Mutations in a minibinder against a Rhodococcus HTH merR-type domain-containing protein

Target sequence, possibly one domain of the protein: MPRMPELWVNADEAARIVKRTPRTIRSWSTQRLINARNSPSGRQYEVSQLLAARDAARDRRQYGNWKPGPGRPPHPARPRIAELLAEGWSVLDIADHIGCTTSIVRTVQKELSHAD

Starting binder sequence: SDEEEVARIIRRLIERLARTDPEEALEHLEYWISYFERLPGGDGEPPRDLLRVYRRIRRELERRRRRR

Predicted structure:
């Protein structure tokens, strides 16, 4: 497997790479979606983590407004979530991959165990 | 495109690294070439700028090895 090399960039470089504001970059760090490190020239962020956070944020927009409820259609990602659960993926890995909350993944997991 | 711009920024960062550690720069290039090959909608081709830099650095390291 190729190892994951580290490229560390300052906030301005990070913002250009992901096309977001430095405020958003700090928010991702606070949410623990990316790591930050301090340097004499300021706070730095790692490029591969920035791109992963950008991709996860795009995916969350796709599903972020969906809410479960009686009489509502199933979550649009339900078939894919069920597939990944059957393949042995963890709840956290599925949520990160799909761009949904762990609550939705756990709901699907519970539904599969109670299959009526 | 956005992904082409990201590739150009990554290329510049890696070229800076290559000035002091060209072997590590090749490791970064291998990782990023693979990353772009796997992108959805990316036609499976790595960015030409990354490939060009990879080949240049690899040839330079091979030349240094032969001079010893």
């Amino acid at each position: 497997m190729p190892r994951m090399p580290e490229l560390w960039v300052n906030a301005d470089e990070a913002a250009r790479i992901v096309k977001r504001t430095p405020r958003t970059i700090r928010s991702w760090s606070t949410q623990r979606l990316i790591n930050a490190r301090n340097s004499p020239s300021g706070r730095q962020y790692e490029v591969s983590q920035l791109l992963a956070a950008r991709d996860a944020a795009r995916d969350r927009r796709q599903y972020g407004n969906w809410k479960p409820g009686p009489g509502r259609p199933p979550h649009p990602a339900r078939p894919r979530i069920a597939e990944l659960l059957a393949e042995g993926w963890s709840v956290l890995d599925i949520a990160d991959h799909i761009g949904c909350t762990t609550s939705i993944v756990r709901t699907v997991q519970k539904e599969l165990s109670h299959a009526d | 495109s956005d992904e082409e711009e990201v590739a150009r920024i990554i290329r510049r960062l890696i070229e800076r690294l290559a000035r002091t550690d060209p072997e590590e720069a090749l490791e970064h290039l291998e990782y990023w070439i693979s990353y772009f090959e796997r992108l959805p909608g990316g036609d499976g081709e790595p960015p030409r700028d990354l490939l060009r830099v990879y080949r240049r650095i690899r040839r330079e390291l091979e030349r240094r090895r032969r001079r010893r």

No experiment stands behind the structures or binding outcomes here; all are computed predictions.

1. The binder takes L to F at position 13 and W to F at position 32. One would expect this variant to bind more weakly than the template, meaning the best design so far, here the starting sequence. In the template, L13 on helix 1 rests against target L7 and V9, while W32 on helix 2 covers target L7, V47, S48 and L51. The variant has no reliable pose, so neither phenylalanine can be singled out. Both are dropped.

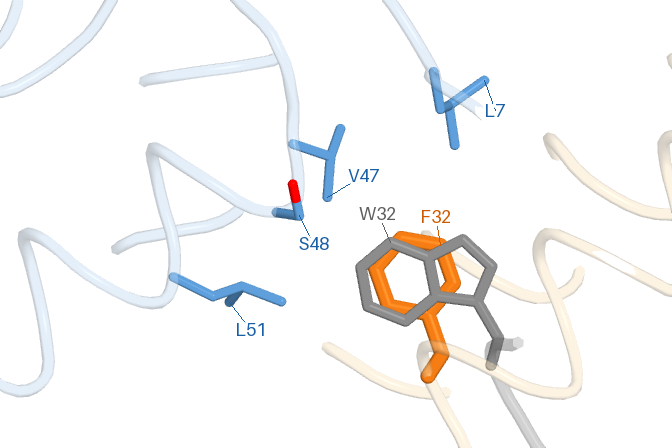
W to F at position 32 beside target L7, V47, S48 and L51, with the old side chain gray, the new one orange and target residues blue. Each close-up shows one of several predicted models, with close polar atoms joined by dashes; some don't hold up in repeat predictions, and the text doesn't count them.

2. With Y to I at position 35, predicted binding weakens. The template's Y35, on helix 2, lies against target L51. Isoleucine is hydrophobic but shorter and branched near the backbone, so it may not replace the ring's broad face, though there is no dependable pose to confirm this. Y35 stays.

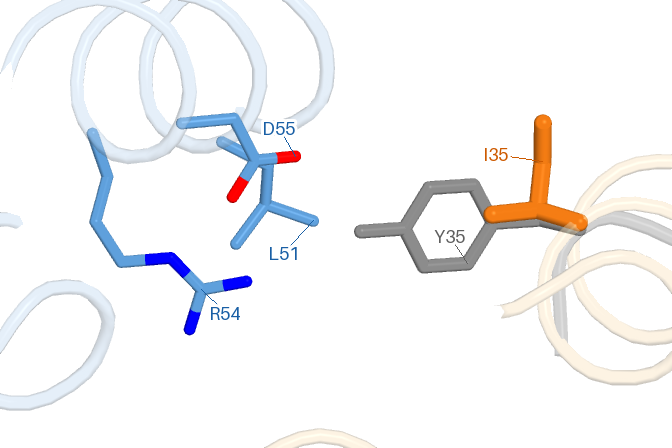
Y to I at position 35, laid onto the template's pose, with target L51, R54 and D55.

3. The mutations are H to N at position 28 and Y to F at position 31, and the result is predicted to be a far tighter binder than the template. On helix 2, H28 lies along target P5, E6 and L7; N28 keeps the P5 contact and hydrogen-bonds to the E6 backbone. Binder F31 retains the tyrosine's contacts with target M4 and P5 and adds S48, while binder I9 loses target R16. A small amide plausibly suits the loop's exposed backbone, and a plain ring its nonpolar side chains, but their contributions cannot be separated. Both enter the template.

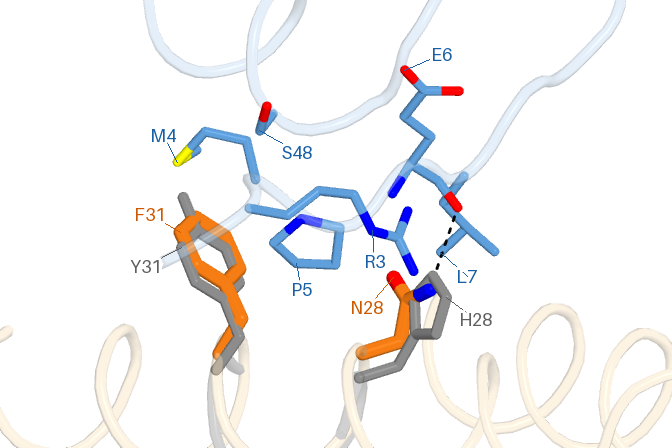
H to N at position 28 and Y to F at position 31, with target R3, M4, P5, E6, L7 and S48.

4. Introduced together, Y to T at position 35 and R to A at position 67 are a large setback for predicted binding. Binder R67, on helix 3, has no lasting target contact, whereas Y35 meets target L51. Losing the ring is therefore the likelier cause, although the variant cannot be placed reliably and R67 may matter indirectly. The template is unchanged.

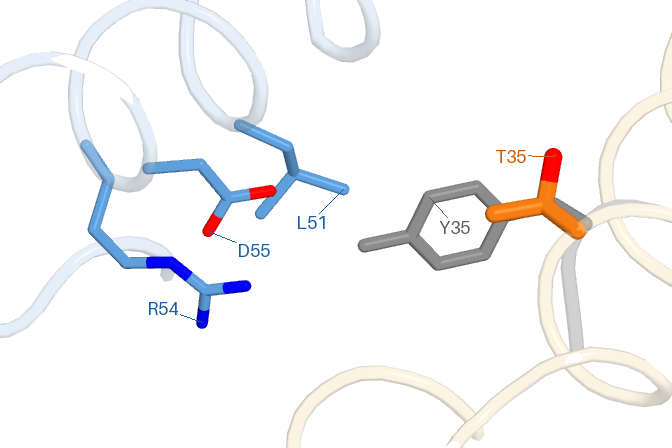
Y to T at position 35, laid onto the template's pose, with target L51, R54 and D55.

5. One would expect the variant with I to V at position 10 and R to E at position 16 to bind more weakly than the template. On helix 1, I10 contacts target V47, while the shorter V10 meets target L7 instead. Binder R16 forms a salt bridge with target E13, which the like-charged E16 cannot make. Also lost are the salt bridge from binder D2 to target K19 and the hydrogen bond from binder N28 to target E6. Either mutation could be responsible, and neither is kept.

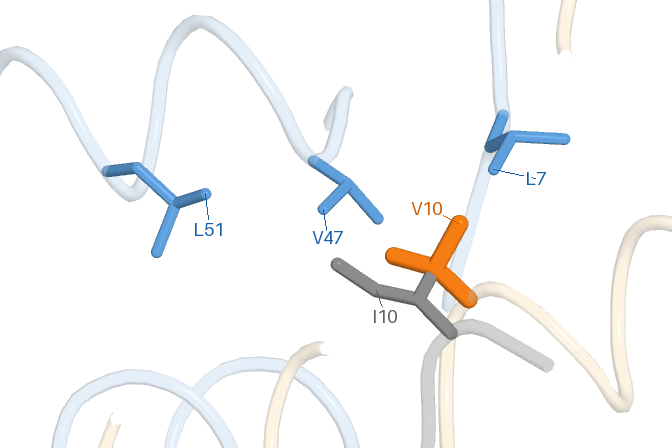
I to V at position 10, with target L7, V47 and L51.

6. With E to A at position 27, modelled binding improves. E27 on helix 2 forms a salt bridge with target R3, whereas A27 only grazes target P5, so the contacts do not explain the gain. Alanine's preference for helices may contribute. A27 joins the template.

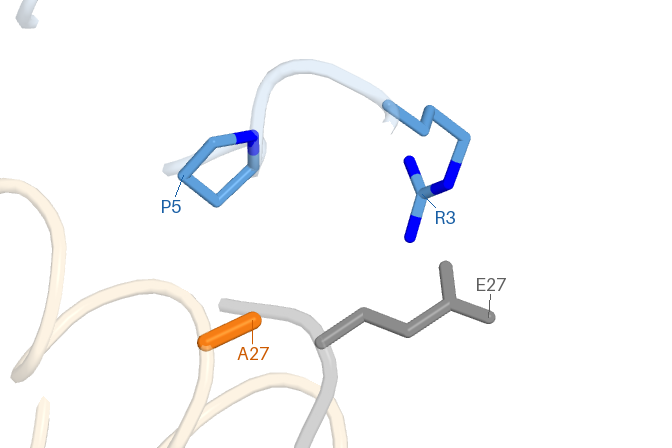
E to A at position 27, with target R3 and P5.

7. The mutations are D to Q at position 2 and V to Y at position 6, giving a far looser predicted binder than the template. In the current template, D2 pairs with target R58 and V6 sits against target L51. Glutamine removes a charge and tyrosine may crowd helix 1 against the target, but without a trustworthy pose both explanations are conjecture. The pair is discarded.

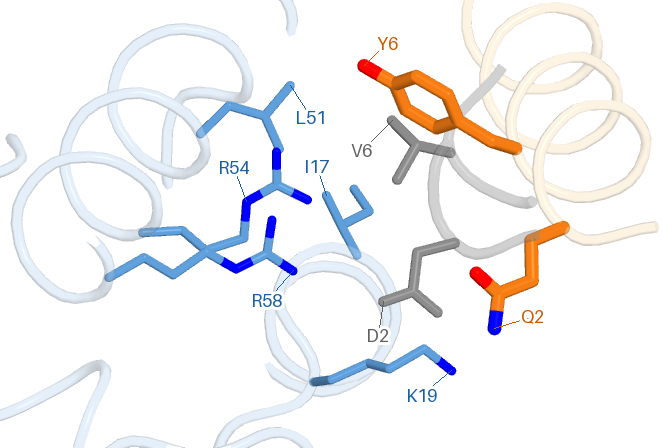
D to Q at position 2 and V to Y at position 6, laid onto the template's pose, with target I17, K19, L51, R54 and R58.

8. In this binder, D to N at position 2 with I to V at position 10 is a predicted setback. Neutral N2 gives up the salt bridge to target R58 and only brushes K19. Where I10 rests on target V47, V10 scarcely reaches it or L7. Both variants carrying V10 fare worse, suggesting that isoleucine's extra carbon is useful, though neither isolates it. The template stands.

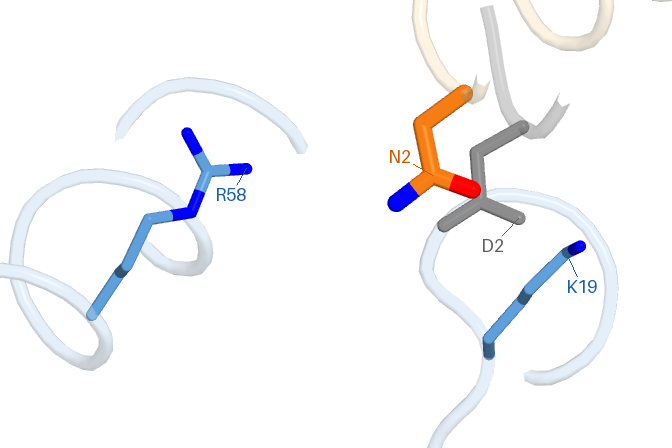
D to N at position 2, with target K19 and R58.

9. Given F to W at position 31, one would expect weaker binding than the template's. W31 keeps target P5 and S48 but loses M4. Binder N28 and W32 gain contact with target L7, while binder E24 loses its hydrogen bond to the target's E6 backbone. The larger ring seems to shift how helix 2 meets the loop, at a cost the new contacts do not repay. F31 stays.

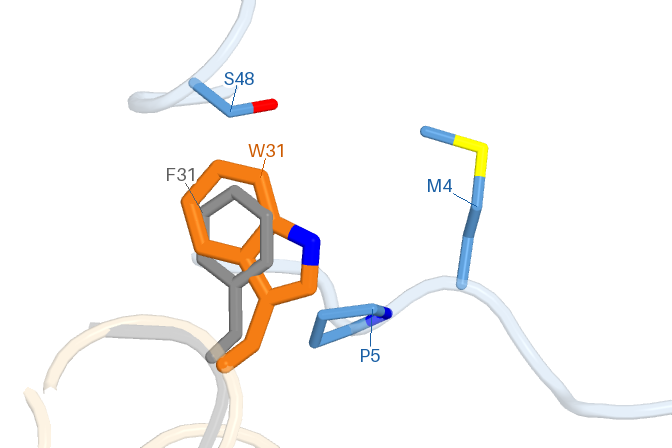
F to W at position 31, with target M4, P5 and S48.

10. With N to E at position 28 and Y to L at position 35, predicted binding weakens sharply. In the template, N28 touches target P5 and bonds to the E6 backbone, and Y35 covers target L51. No credible pose emerges, but glutamate lacks the amide's hydrogen-bond donor and leucine lacks the ring, so both may hurt. Neither is carried forward.

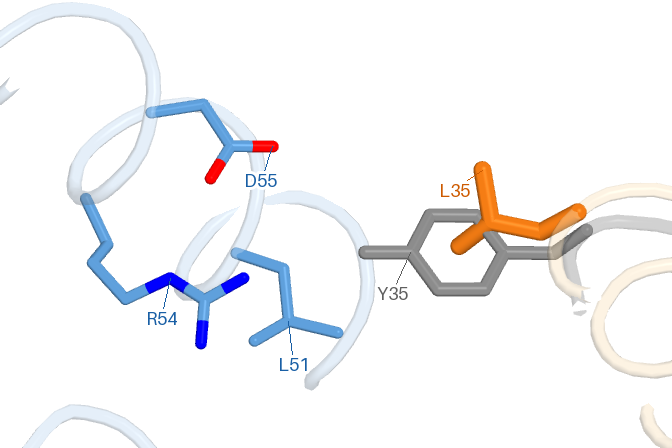
Y to L at position 35, laid onto the template's pose, with target L51, R54 and D55.

11. This variant combines I to L at position 9 with I to A at position 57, and is computed to be a tighter binder than the template. L9 lies against target I17 just as I9 does, and position 57 on helix 3 has no lasting target contact either way. The contacts leave the gain unexplained. Both mutations pass into the template.

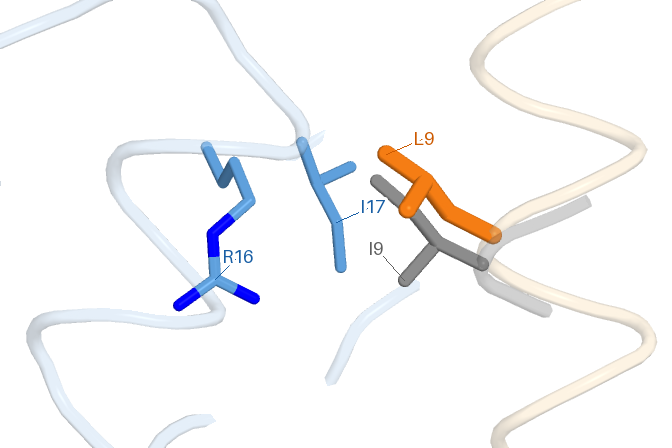
I to L at position 9, with target R16 and I17.

12. Introduced into the template, E to Q at position 5 and W to S at position 32 are a major setback for modelled binding. Binder E5 forms a salt bridge with target K19, and W32 spans target V47, S48 and L51. The variant's placement is uncertain, but it removes the charge, and serine is probably too small to cover that patch. Both are dropped.

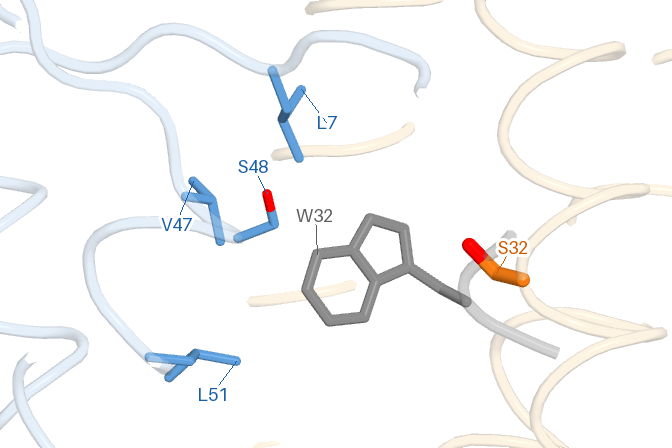
W to S at position 32, laid onto the template's pose, with target L7, V47, S48 and L51.

13. One would expect E to P at position 3 with N to G at position 28 to weaken binding greatly. The template's E3 pairs with target R54 and R58, and its N28 holds the target loop at P5 and E6. Neither replacement offers those side-chain interactions, and both can unsettle helices, though no reliable pose shows what happens. The template is retained.

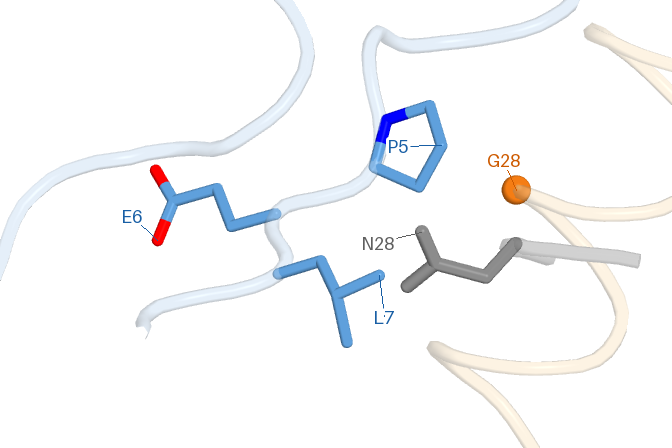
N to G at position 28, laid onto the template's pose, with target P5, E6 and L7.

14. With W to Y at position 32 and P to R at position 47, predicted binding improves. Y32 trades the tryptophan's packing against target V47, S48 and L51 for a hydrogen bond to the S48 backbone. Binder L13 gains contact with target E13, and binder V6 loses target L51. A ring bearing a donor may suit this site, which would fit the poorer phenylalanine and serine variants. Binder position 47 has no lasting target contact before or after, but could act through helix 3, so the credit is unresolved. Both mutations are kept.

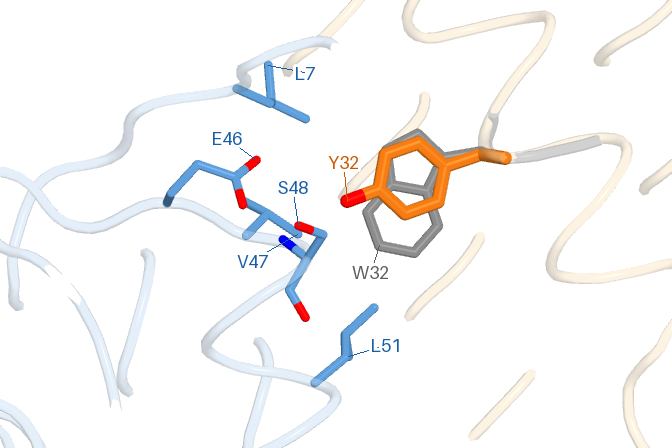
W to Y at position 32, the old binder laid onto the new pose, with target L7, E46, V47, S48 and L51.

15. The mutations are E to L at position 3 and E to L at position 24, and the predicted result is a looser binder than the template. L3 loses the salt bridge to target R54 and finds no steady replacement. L24 still touches target R3 and E6, but without the glutamate's salt bridge to R3 or hydrogen bond to the E6 backbone. Nonpolar contact appears a poor substitute at these charged sites. Both glutamates stay.

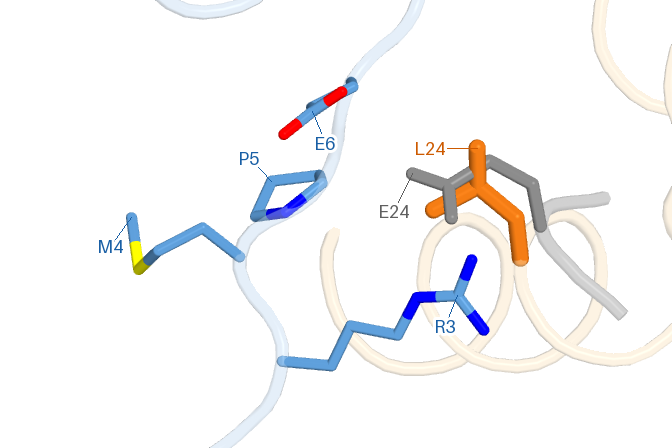
E to L at position 24, with target R3, M4, P5 and E6.

16. Introduced alone, D to L at position 2 is a setback for predicted binding. D2 now only skims target K19, whereas L2 settles against it. Binder Y32 also gains packing with target V47 and S48, and binder Y35 a hydrogen bond to target R54. These additions do not explain the decline; aspartate may help by stabilizing the start of helix 1 or complementing nearby positive charge. D2 stays.

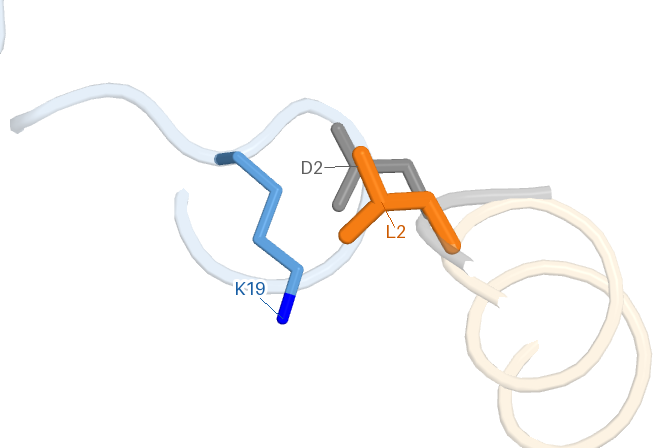
D to L at position 2, with target K19.

The best design is variant 14, predicted to bind far more tightly than the start, with a confidently modelled interface. Its new residues are L9, A27, N28, F31, Y32, R47 and A57.

Final binder sequence: SDEEEVARLIRRLIERLARTDPEEALANLEFYISYFERLPGGDGEPRRDLLRVYRRARRELERRRRRR

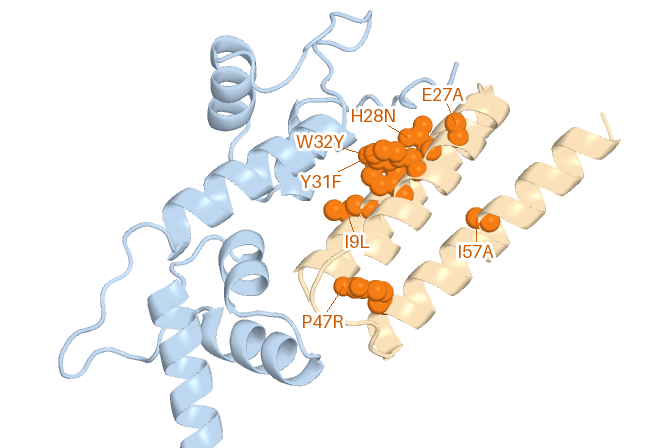
The whole final complex, with the target pale blue, the binder pale orange and side chains that differ from the start as orange spheres.

The predictions favor a binder that presents two helices with a nonpolar center and charged edges. On helix 1, that means aliphatic side chains: L9 against target R16 and I17, I10 against target V47, and L13, I14 and L17 around target L7. On helix 2, they favor a small amide at position 28 for the target's E6 backbone, phenylalanine at 31 for target M4, P5 and S48, tyrosine at 32 for the target's S48 backbone, and tyrosine at 35 over target L51. Around these, binder E3, E5, R16 and E24 pair with target R54, K19, E13 and R3, respectively.

Single mutations favor alanine over glutamate at binder position 27 and argue against leucine at 2, tryptophan at 31 and isoleucine at 35. Paired mutations argue less directly against a bulky ring at 6, valine at 10, glutamate or glycine at 28, phenylalanine or serine at 32, threonine or leucine at 35, and removing the charges at 3, 5, 16 and 24.